Student: How does a binder grip a helical surface where positive and negative charges surround only a few hydrophobic side chains? That is the problem at this site on a DUF47 family protein.

The target is: METVELGEQTIAILKKGMKKDQTYHERIVELLDKEKRLEDMRRLVEQVERILKTDLCPKDKIGPISETLTKMRALL

The starting binder, a nanobody, is: QVQLQESGGGLVQAGGSLRLSCAASGSTFSDNLTTWYRQAPGKQREWVATMYDDGFINYASSVEGRFTLSRDNAKNTVYLQMNSLKPEDTAVYYCNLQVGGTAYWGQGTQVTVSS

Tutor: The starting model pairs charges: binder D53, D54 and R45 meet target R50, R43 and D60, respectively, while CDR3 lies along the target's T54–L56 loop. Numbering is sequential along each chain. All structures and binding effects here are computed estimates, untested by experiment.

Student: Does L33Q+N58D+T102K+A103Q bind more tightly than the start?

Tutor: No; predicted binding is far weaker. Binder L33 originally rests against target R50, and binder N58 hydrogen-bonds to target T68 and K71. The mutant has no reliable pose, so the cause is unclear.

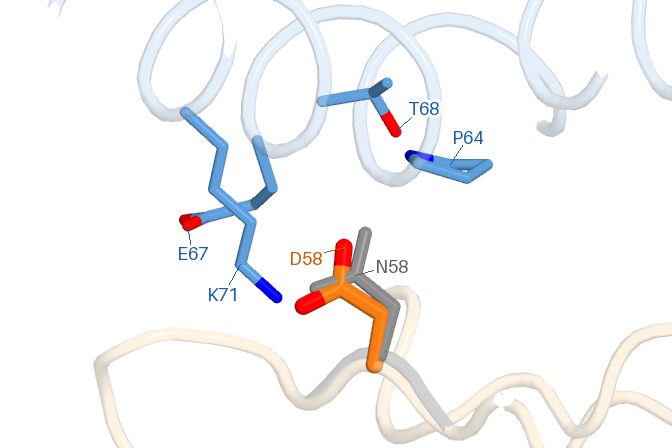
N58D overlaid on the earlier pose near target T68 and K71, with the old side chain gray, the new orange and target residues blue. Throughout, dashed lines are the polar contacts of just the one model drawn; the description keeps to bonds found in a majority of the models.

Student: Is N58Q a neutral change?

Tutor: No, it's predicted to be detrimental. Glutamine keeps the amide but adds a carbon, which may misalign the bonds to target T68 and K71, though its placement is uncertain.

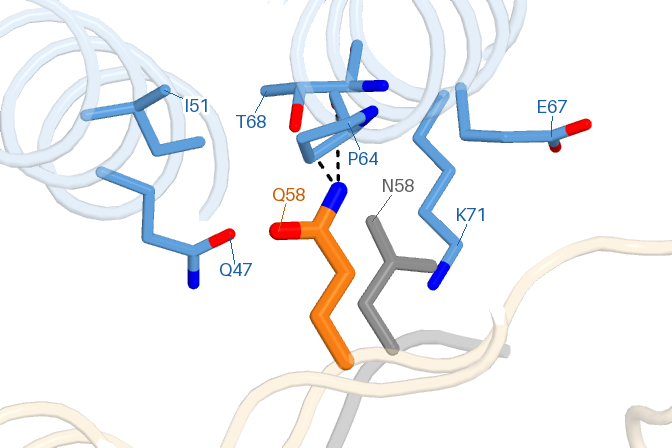
N58Q near target Q47, T68 and K71.

Student: Does T50Y+D53E+F56L+G101A push affinity up or down?

Tutor: Sharply down, in the prediction. It alters binder D53, which pairs with target R50, and binder F56, which covers target R43 and Q47. No dependable pose shows which mutation matters.

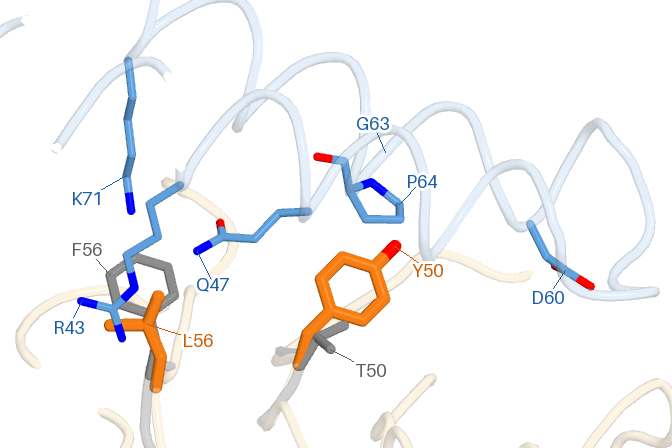
F56L and T50Y overlaid on the earlier pose near target R43, Q47 and P64.

Student: Does L33I+Y52H+D54N+F56R tighten binding?

Tutor: No; modelled binding is much weaker. The pose is unresolved, but removing the charge that pairs with target R43 while placing an arginine nearby could create repulsion.

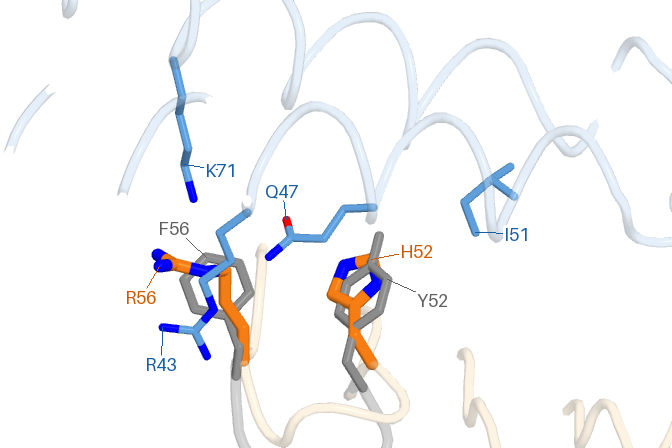
F56R and Y52H overlaid on the earlier pose near target R43 and Q47.

Student: Is L33P+N58D+Q98N+A103S neutral?

Tutor: Yes, about neutral as predicted. The binder shifts: its D58 bonds to target Q47, and its N98 and S103 to target D60, which loses the salt bridge to binder R45. Gains may offset losses. The start remains the working design.

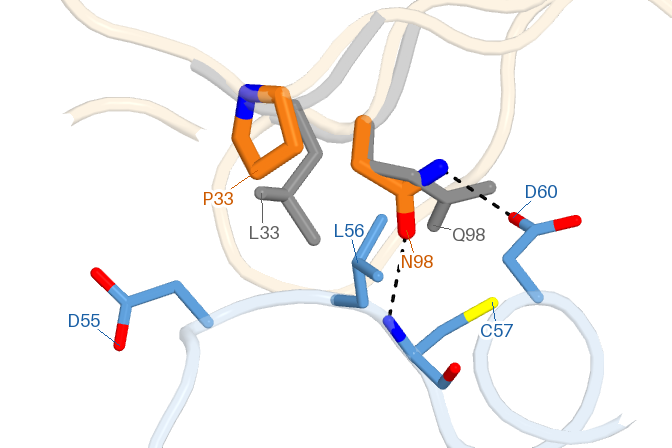
Q98N and L33P near target L56, C57 and D60, with the old binder overlaid on the new pose.

Student: Which way does Y52L move affinity?

Tutor: Up, by prediction, so this becomes the working design. Tyrosine lies against target Q47, whereas leucine touches both R43 and Q47. Binder T50 and N58 also gain contacts with that glutamine, though binder F56 loses its own. Removing the ring may let neighbours settle closer.

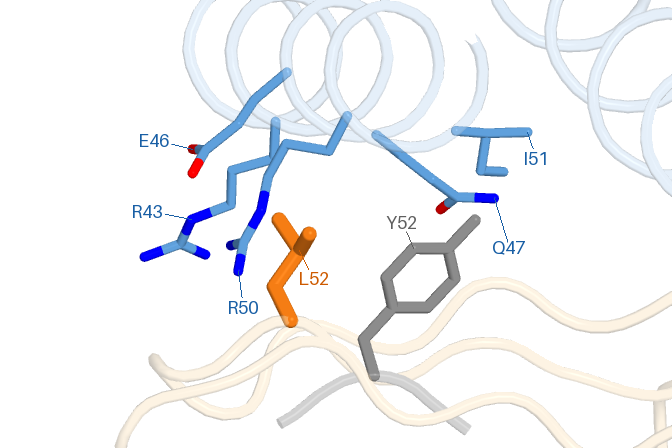
Y52L near target R43 and Q47.

Student: Does adding L33W give tighter binding?

Tutor: No; expected binding is weaker. Tryptophan reaches beyond target R50 to E46 and Q47, but binder L52 loses its Q47 contact and binder Q98 its bond to the target R50 backbone. The ring probably crowds them.

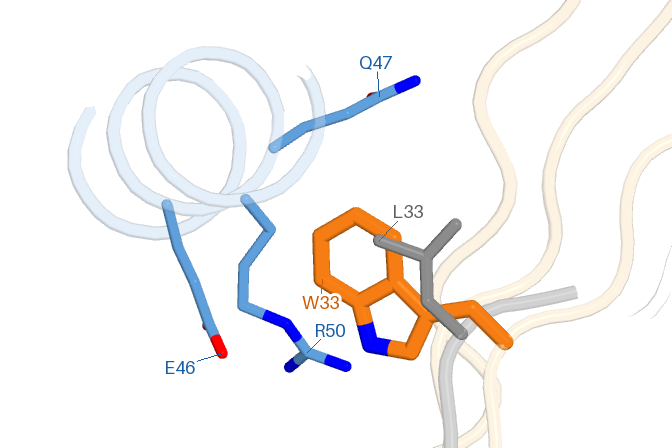
L33W near target E46, Q47 and R50.

Student: Is Q98I neutral for binding?

Tutor: Yes, in the model, and it isn't kept. Isoleucine still touches target T54 and exchanges the bond to the target R50 backbone for packing against target L56, apparently an even trade.

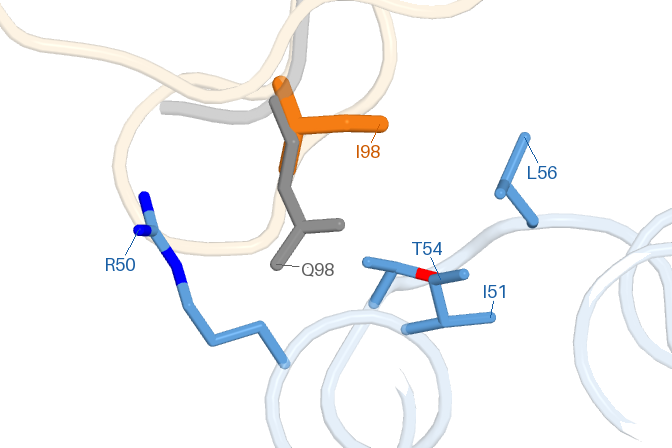
Q98I near target R50, T54 and L56.

Student: Does T34V raise or lower affinity?

Tutor: Neither, the prediction suggests. That fits a position where neither residue keeps steady contact with the target.

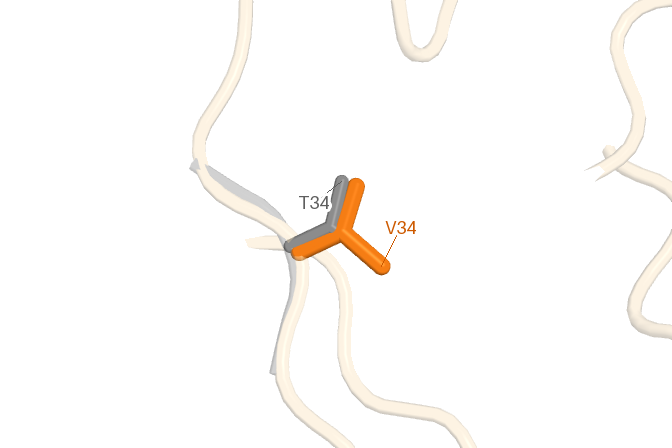
T34V, with no target residue close enough to draw.

Student: Does L52Q+N58T+G101D+A103S bind more tightly than the working design?

Tutor: No, predicted binding is essentially unchanged. Binder T58 keeps a hydrogen bond to target Q47 but lacks asparagine's bonds to T68 and K71. Perhaps in compensation, binder Q52 bonds to the target R43 backbone, binder D101 touches target K53, and the binder's S103 adds a bond to target D55.

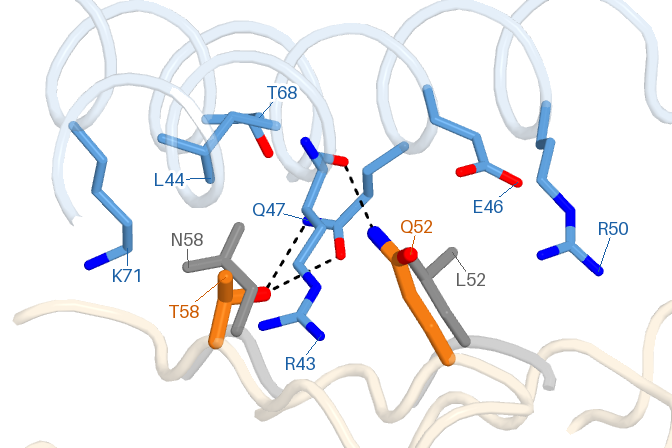
N58T and L52Q near target R43, Q47 and K71.

Student: Is L33M+T50V+G101P+A103E a neutral combination?

Tutor: No, it's computed to be very detrimental, with no trustworthy pose. Binder G101 and A103 normally hold target D55 through their backbones. Proline could distort that stretch and glutamate could repel the aspartate, but neither is tested alone.

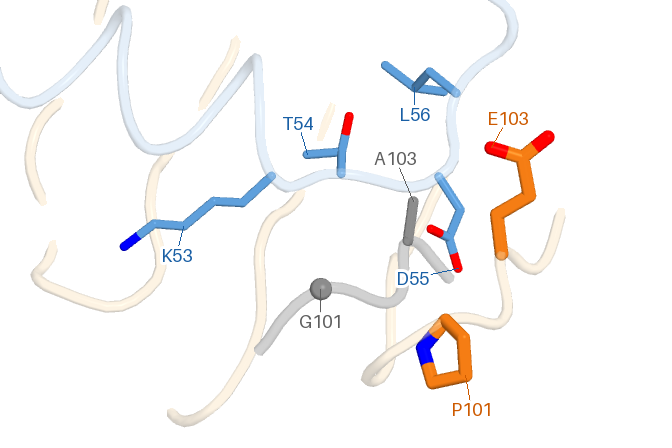
A103E and G101P near target T54, D55 and L56.

Student: Does L52N send affinity up or down?

Tutor: Neither direction, as modelled. Leucine's packing against target R43 and Q47 gives way to a hydrogen bond with Q47, seemingly of similar worth. The working design still carries only Y52L.

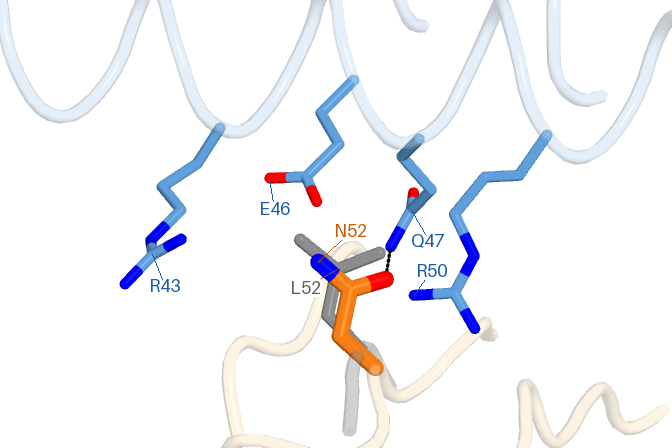
L52N near target R43 and Q47.

Student: Is L52Q+N58L+G101D+A103H a tighter binder?

Tutor: No; it's predicted to be far weaker, and its pose is uncertain. Only positions 58 and 103 distinguish it from the neutral mutant containing N58T. Leucine cannot make side-chain hydrogen bonds to target Q47, T68 or K71, and histidine may crowd target D55 and L56.

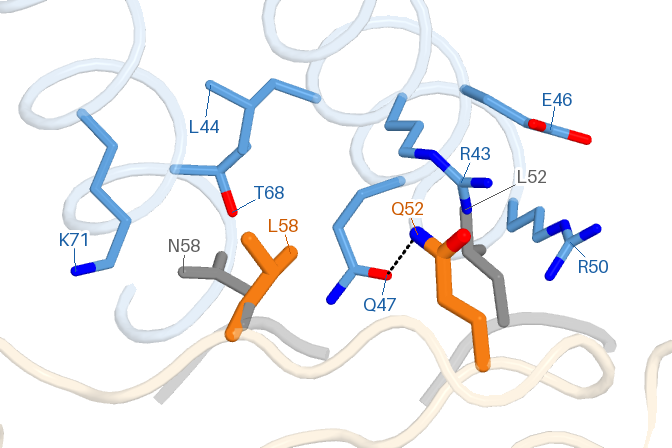
N58L and L52Q near target R43, Q47, T68 and K71.

Student: And is L52Q+N58L+G101D+A103D neutral?

Tutor: No, the modelled loss is again large, without a clear pose. The shared N58L is a suspect, but aspartate at binder 103 could also repel target D55.

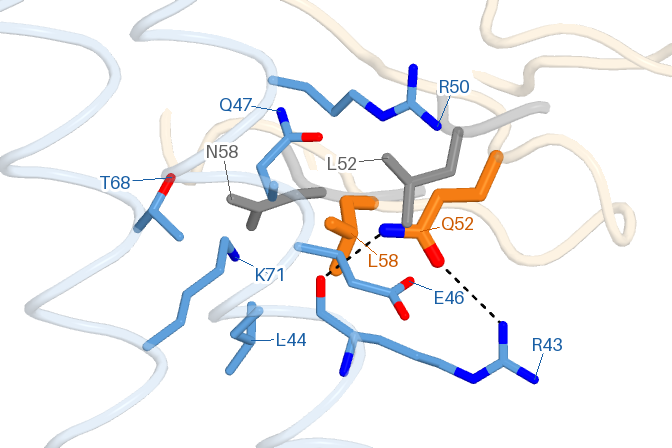
N58L and L52Q beside target L44, Q47 and K71.

Student: Where does D31T+N32D+L52N+Q98I take affinity?

Tutor: Up, in the prediction, making it the working design. Binder N52 bonds to target Q47 in place of leucine's packing, binder I98 adds contact with target L56, and binder L33 now reaches target I51. L52N and Q98I are each neutral alone, so the gain may come from their combination or from the CDR1 mutations. Binder 31 and 32 hardly meet the target, so contacts don't settle it.

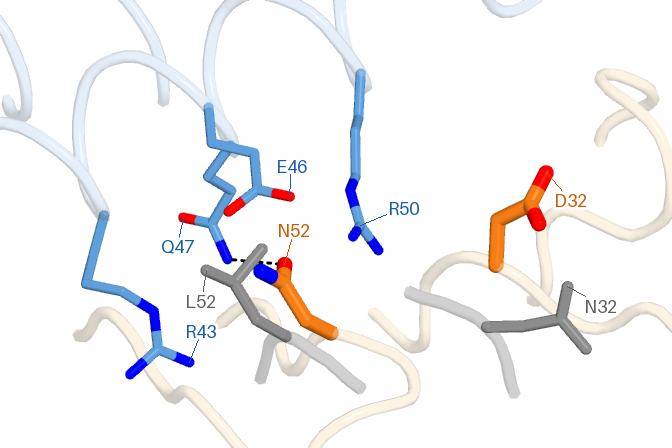
L52N and N32D near target Q47 and R50.

Student: Does D32N+I98K+G101S+A103S bind more tightly than that?

Tutor: No; expected binding is much weaker. The backbone bonds to target D55 survive, but binder 98 leaves target L56 and lies against target K53 and T54. Trading hydrophobic contact for neighbouring positive charges may hurt, though the other mutations could contribute.

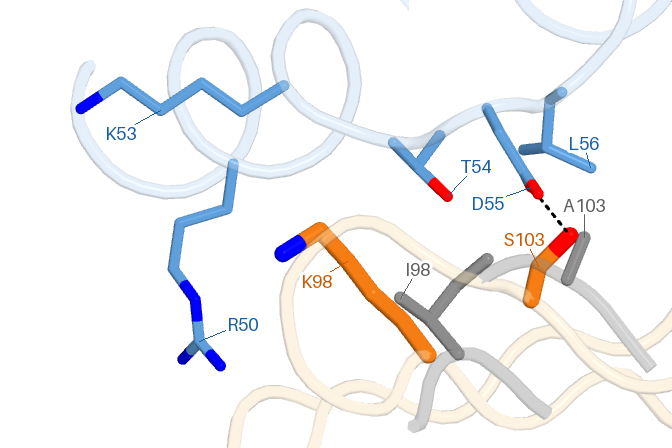
I98K and A103S near target K53, D55 and L56.

Student: Is T50Q+D53Q+D54E+F56V neutral?

Tutor: No, it's predicted to be strongly detrimental. No convincing pose emerges, but D53Q removes the charge facing target R50, and valine offers less surface than phenylalanine to target R43, L44 and Q47.

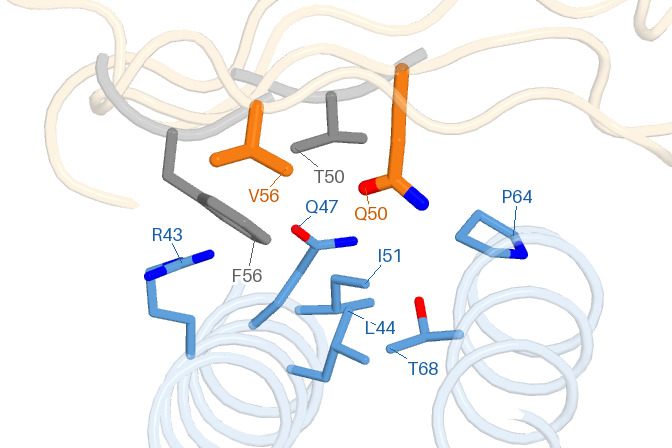
T50Q and F56V near target R43, L44 and Q47.

Student: Does L33V+F56Y+I98V+T102F push affinity up or down?

Tutor: Far down, as computed. Binder V33 loses target I51 and only grazes R50, binder Y56 retains just target R43, and binder V98 loses target L56. Binder F102 gains contact with target D55, apparently too little to offset the thinner packing.

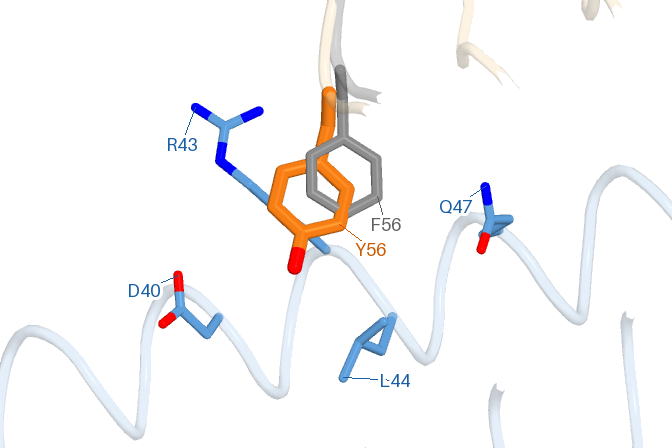
F56Y near target R43, L44 and Q47.

Student: Which design comes out best overall?

Tutor: The one carrying D31T+N32D+Y52N+Q98I relative to the start. It is predicted to bind far better, with moderate confidence in its interface.

Its sequence is: QVQLQESGGGLVQAGGSLRLSCAASGSTFSTDLTTWYRQAPGKQREWVATMNDDGFINYASSVEGRFTLSRDNAKNTVYLQMNSLKPEDTAVYYCNLIVGGTAYWGQGTQVTVSS

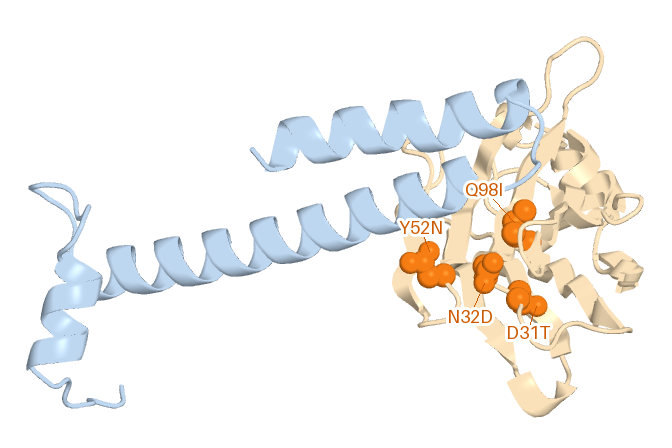
The final complex, with the target pale blue, the binder pale orange and side chains differing from the start as orange spheres.

Student: So what does this target want from a binder?

Tutor: The predictions favor aspartates at binder 53 and 54, facing target R50 and R43, and asparagine at binder 58, bonding to target Q47, T68 and K71. At binder 52, they prefer leucine or asparagine to tyrosine. Hydrophobic packing comes from binder L33 on target R50 and I51, binder F56 on target R43 and L44, and binder I98 on target T54 and L56, although glutamine does as well at 98 in a single swap.

They also favor keeping binder G101 and a small residue at 103, whose backbones hold target D55. The framework contributes too, though no mutant probes it: binder Y37, R45 and W105 meet target D60, and binder W47 covers target G63, P64 and E67.

Avoid tryptophan at binder 33 and glutamine at 58. With less certainty, since these mutations come in groups, avoid removing the CDR2 acids, replacing binder F56, or putting leucine at 58, lysine at 98, proline at 101, or a bulky or acidic residue at 103.